User: The target is the flagellar protein FlbD from Eubacteriales.

Target sequence: MIFLTKLDGKEFLLNELMIESVTETPDTVITLSNGHTYIVRESMKELQNKILEYNRRRRRFGRKAAADGQEPLT

Starting nanobody, numbered sequentially along the chain: DVQLVESGGGLVQAGGSLRVSCAASGRTSSLYQMGWFRQAPGKEREFVAAIGLGMEMTYYADSVKGRFTISRDSAKNTVYLQMNSLKPEDTAVYYCAAAKKFYFRSVLRPGNYDYWGQGTQVTVSS

Every gain or loss in binding here, like every structure, comes from computation rather than experiment.

The first round is F104Y, in the binder's CDR3. Phe104 lies against the target's Ile19, Glu20, Val22 and Ile51 and pairs with the Glu20 backbone. What does a hydroxyl do?

Advisor: The replacement is predicted to stabilize the complex, so it enters the baseline. The pose shifts, and Tyr104 meets the target's Glu16, Leu17, Ile19, Ile51 and Pro72 while hydrogen-bonding to Asn55. Tyrosine probably suits this partly polar patch by offering both a ring and a polar tip.

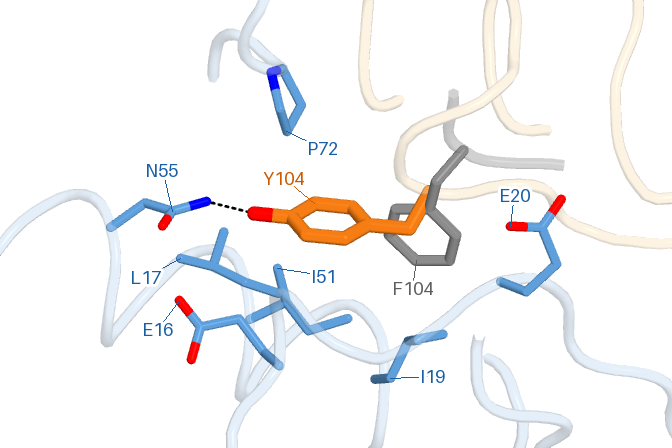
F104Y near the target's Glu16, Ile19, Ile51 and Asn55, with the old side chain gray, the new one orange and target residues blue. Each close-up shows one of several predicted models, with close polar atoms joined by dashes; only those that persist from model to model count as bonds in the text.

User: In CDR1, Tyr32 touches the target's Glu24 and Met44 and hydrogen-bonds to the Glu24 backbone. What about Y32R?

Advisor: This variant is less likely to bind, by the model, and Tyr32 stays. Arg32 keeps the hydrogen bond and the Met44 contact, though a backbone bond between binder Thr58 and target Leu73 disappears. A charged side chain may be a poor neighbor for the nonpolar Met44.

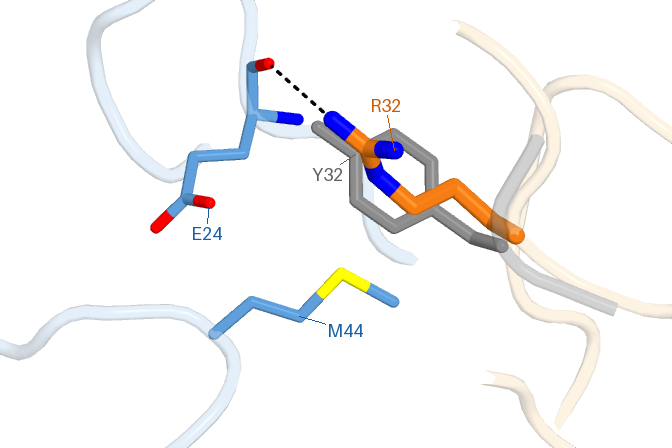
Y32R beside the target's Glu24 and Met44.

User: CDR3's Phe102 pairs with the backbone of the target's Val22 and rests against Val22, Met44 and Gln48. How does F102E fare?

Advisor: It is predicted to destabilize the complex severely and is dropped. No reliable binding pose emerges. Putting a negative charge against valine and methionine is probably costly, as is losing the ring.

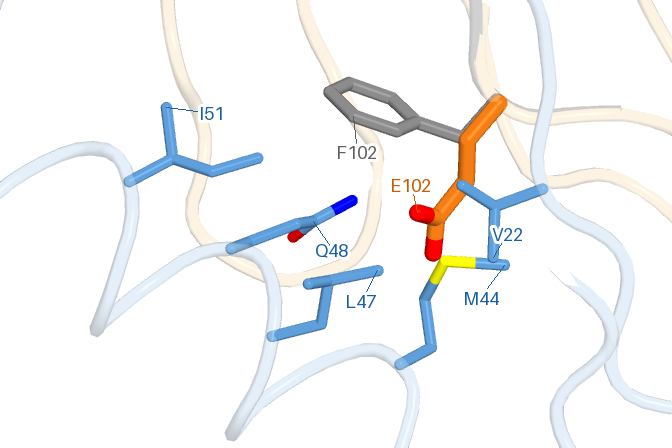
F102E laid onto the earlier design's pose, near the target's Val22, Met44 and Gln48.

User: Next, G54I and E56T come together in CDR2. Gly54 only grazes the target's Gln48, and Glu56 has no consistent partner. What happens?

Advisor: With both, the nanobody is more likely to bind, by the model, and the pair joins the baseline. Ile54 reaches the target's Met44, while Thr56 hydrogen-bonds to Gln48 through both backbone and side chain. Binder Met55 also moves from the target's Lys45 and Asn49 to Val22, Met44 and Leu47. The loop seems to fit the helix better, but neither replacement can be credited alone.

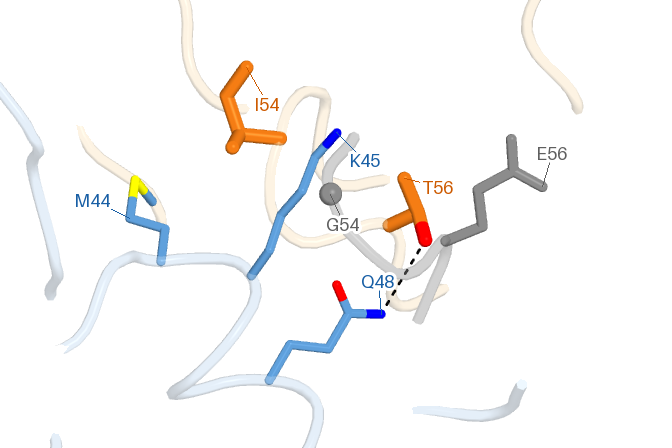
G54I and E56T beside the target's Met44, Lys45 and Gln48.

User: Binder Tyr32 now touches the target's Thr23 and Met44 and still bonds to the Glu24 backbone. What does Y32L do?

Advisor: Predicted stability is essentially unchanged, and the baseline keeps tyrosine. Leu32 retains only the Met44 contact. Since leucine does without the hydrogen bond and arginine fares worse despite keeping it, nonpolar contact with Met44 probably matters more than that bond.

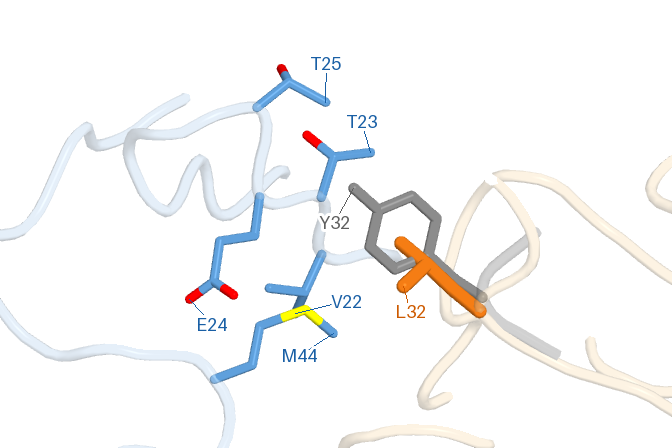
Y32L near the target's Thr23, Glu24 and Met44.

User: Met57 in CDR2 lies against the target's Gln48, Ile51 and Pro72. What comes of M57G?

Advisor: By the model, the variant is much less likely to bind, so it is set aside. It has no dependable placement on the target. Glycine probably leaves this part of the helix uncovered and may also loosen the loop.

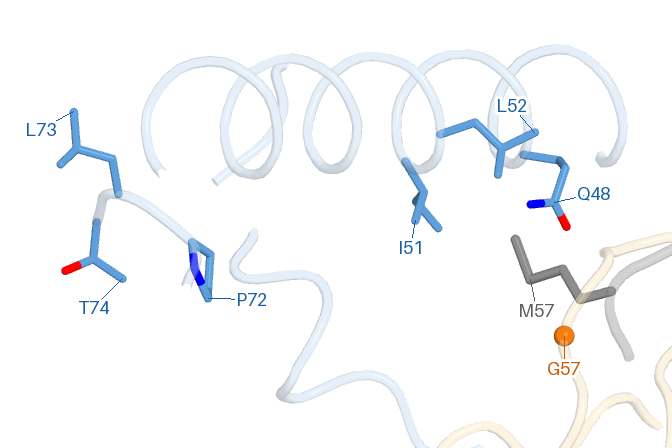
M57G near the target's Gln48, Ile51 and Pro72.

User: Binder Phe102 currently touches the target's Val22 and pairs with its backbone. Does F102I, a nonpolar replacement, behave differently from glutamate?

Advisor: It too is predicted to destabilize the complex greatly, and Phe102 remains. The binding pose is again uncertain. Hydrophobicity alone appears insufficient, which points to the ring's size or flat shape.

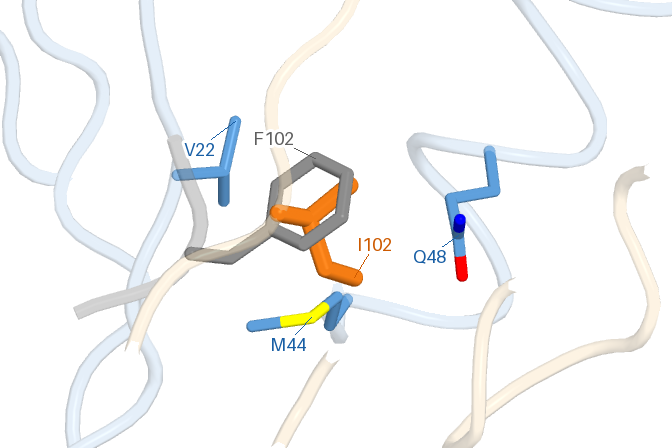
F102I near the target's Val22, Met44 and Gln48.

User: And F102V, at that same contact with the target's Val22?

Advisor: Valine makes the nanobody far less likely to bind, by the model, and is not kept. No convincing pose appears. Valine and isoleucine generally favor strands, so the problem is more plausibly the missing ring than the backbone geometry.

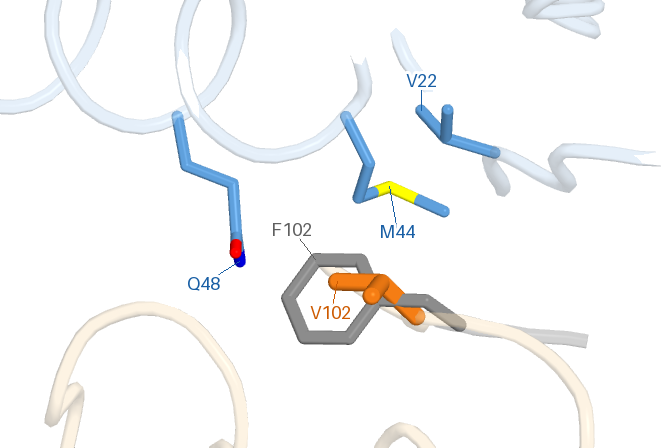
F102V near the target's Val22, Met44 and Gln48.

User: In CDR3, Tyr103 leans on the target's Ser21, and Leu108 on its Gln70. What do Y103L and L108Y do together?

Advisor: The prediction is a strongly destabilized complex, so both are discarded. The nanobody cannot be placed with confidence. Losing the ring over Ser21 or adding bulk near Gln70 could be responsible, and this round cannot separate them.

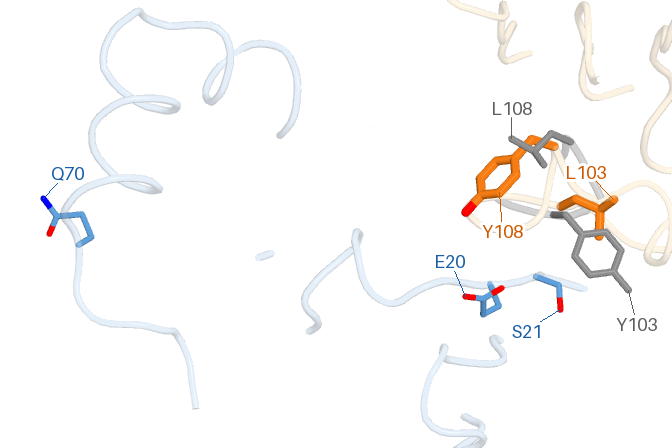
Y103L and L108Y near the target's Glu20, Ser21 and Gln70.

User: In the present baseline, binder Tyr104 covers the target's Glu16, Ile19, Ile51 and Pro72 and pairs with the Glu20 backbone. What about Y104G?

Advisor: Binding becomes much less likely, by the model, and tyrosine stays. Gly104 preserves the backbone bond to Glu20 but none of the side-chain contacts. That bond is apparently not enough without a ring against the two isoleucines.

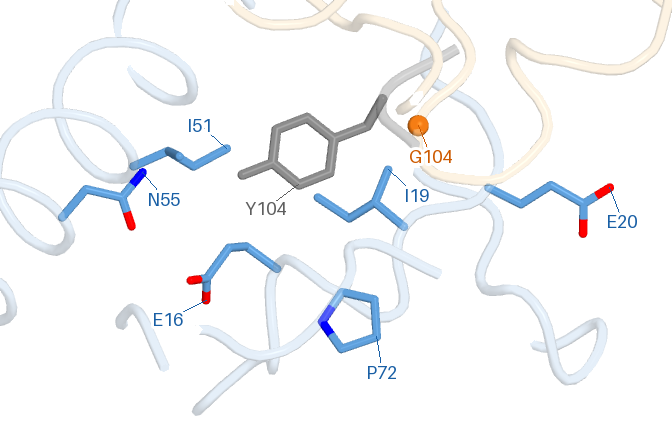
Y104G near the target's Glu16, Ile19, Glu20, Ile51 and Pro72.

User: This round combines M55F in CDR2 with R105G in CDR3. Met55 nestles among the target's Val22, Met44, Leu47 and Gln48, and Arg105 touches its Leu17. What is the result?

Advisor: Together they are predicted to destabilize the complex sharply, and neither is carried forward. No trustworthy pose is found. A rigid ring may fit poorly where methionine can bend, or glycine may leave CDR3 too flexible, but the cause is unresolved.

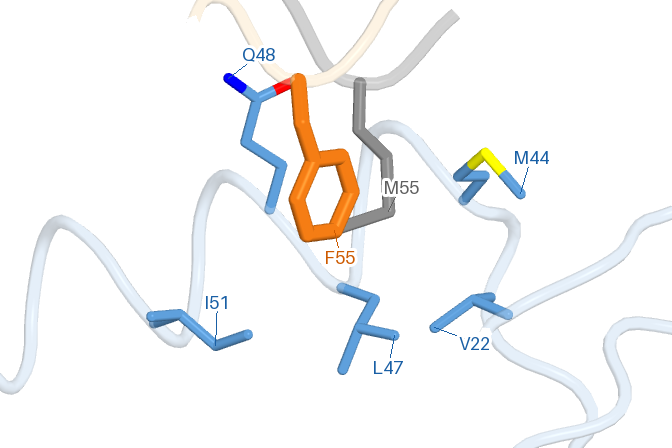
M55F among the target's Val22, Met44, Leu47 and Gln48.

User: How about M55W alone, with binder Met55 in that same spot among the target's Val22, Met44, Leu47 and Gln48?

Advisor: The variant is less likely to bind, by the model, so Met55 is retained. Trp55 reaches the target's Ile51 but leaves Val22, and the pose shifts. Binder Met57 and Tyr104 lose Ile51, and Phe102 stops resting against Val22. The large ring seems to displace its neighbors.

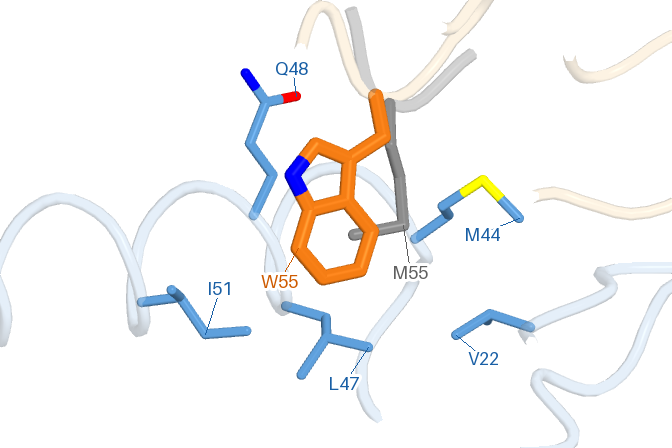
M55W among the target's Val22, Met44, Leu47, Gln48 and Ile51.

User: Back at binder Met57, which touches the target's Gln48, Ile51 and Pro72, what does M57F do?

Advisor: Phenylalanine is predicted to stabilize the complex and becomes part of the baseline. Phe57 keeps Gln48 and Ile51 and trades Pro72 for Leu52. Its broad face probably covers this hydrophobic stretch of helix more fully than methionine does.

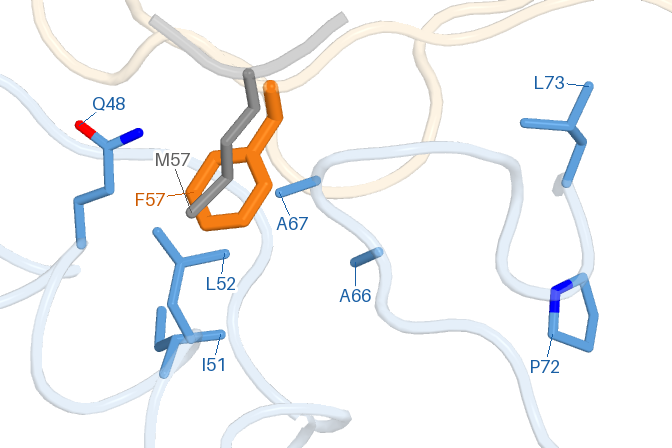
M57F near the target's Gln48, Ile51, Leu52 and Pro72.

User: Tyr59 in CDR2 just brushes the target's Gln70. What is the effect of Y59K?

Advisor: It leaves the nanobody far less likely to bind, by the model, and is rejected. There is no well-defined pose. Such a faint contact does not explain the loss, though Tyr59 might support the binder's own loops.

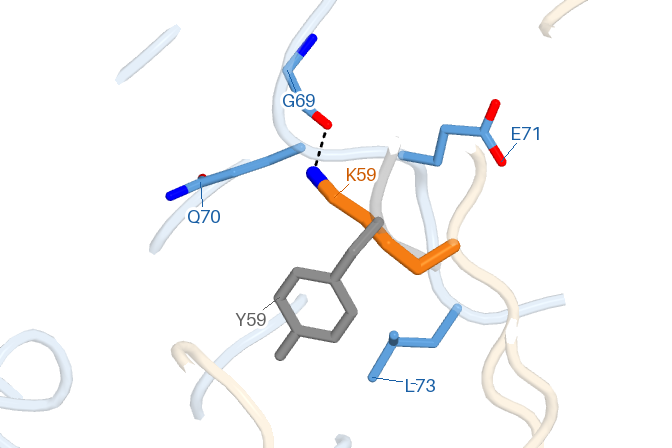
Y59K near the target's Gly69, Gln70, Glu71 and Leu73.

User: Y104S and V107T arrive together in CDR3. Tyr104 lies against the target's Glu16, Ile19 and Ile51 and pairs with the Glu20 backbone, while Val107 has no regular contact. How do they fare?

Advisor: A large destabilization of the complex is predicted, so the baseline stands. In a shifted pose, Ser104 hydrogen-bonds to the target's backbone at Ile19 and Glu20 and touches Leu73, while Thr107 skims Glu20. Binder Lys101 loses target Ser21, and binder Ser106 loses its bond to Glu20. Given the glycine result, the missing ring is the likelier cause, although V107T may contribute.

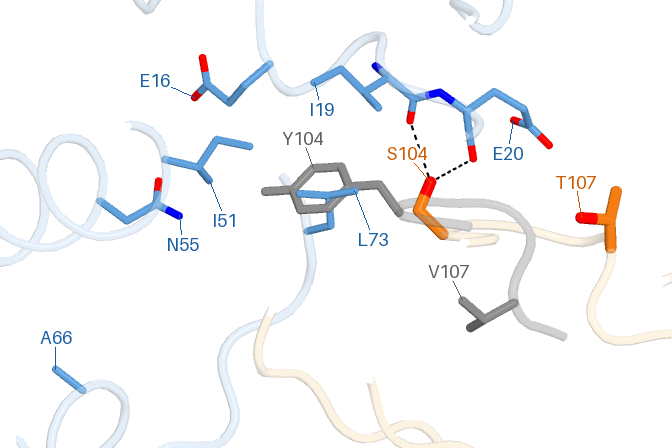
Y104S and V107T near the target's Glu16, Ile19, Glu20, Ile51 and Leu73.

User: Binder Phe57 spans the target's Gln48, Ile51 and Leu52. What happens with F57L?

Advisor: The replacement is predicted to destabilize the complex heavily, and Phe57 stays. Leu57 touches the target's Leu52 and Pro72 but gives up Gln48 and Ile51, and contacts gained by binder Tyr32 and Arg105 do not compensate. Methionine and phenylalanine both reach Gln48 and Ile51, so leucine may be too short.

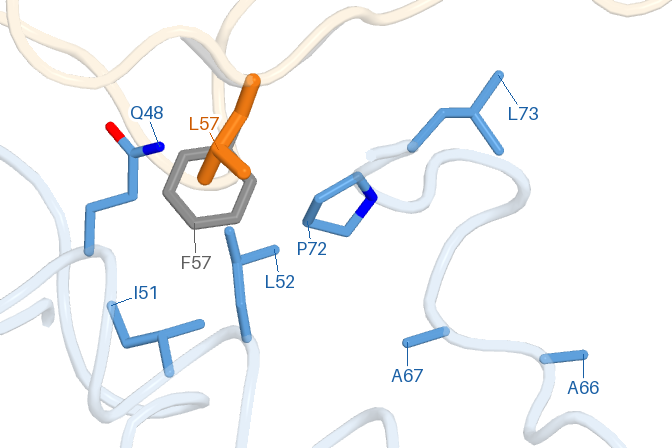
F57L near the target's Gln48, Ile51, Leu52 and Pro72.

User: Which design is best overall, and what does this target want from a binder?

Advisor: The best carries G54I, E56T, M57F and F104Y. By the model, it is far more likely to bind than the starting nanobody, and its interface is predicted with confidence.

Final sequence: DVQLVESGGGLVQAGGSLRVSCAASGRTSSLYQMGWFRQAPGKEREFVAAIGLIMTFTYYADSVKGRFTISRDSAKNTVYLQMNSLKPEDTAVYYCAAAKKFYYRSVLRPGNYDYWGQGTQVTVSS

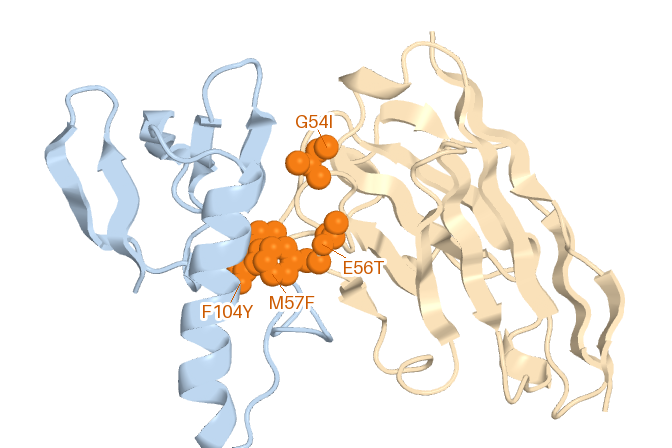
The whole final complex, with the target pale blue, the binder pale orange and side chains that differ from the start as orange spheres.

The predictions favor a CDR3 that pairs with the target's strand at Glu20 and Val22 and brings aromatic rings with it. Binder position 102 prefers phenylalanine against Val22, and position 104 prefers tyrosine over Ile19 and Ile51. Binder Lys101, Tyr103, Arg105 and Ser106 also line this stretch, though none is tested alone.

Along the target's helix, the predictions favor a flexible methionine at binder position 55, beside Met44 and Leu47, and phenylalanine at 57, across Gln48, Ile51 and Leu52. Binder Ile54 and Thr56 help as a pair, supplying nonpolar contact with Met44 and hydrogen bonds to Gln48. Binder position 32 accepts either tyrosine or leucine against Met44.

The predictions argue against giving up the ring at binder position 102 or 104, shortening the side chain at 57, crowding 55 with tryptophan, and placing a positive charge at 32 or 59.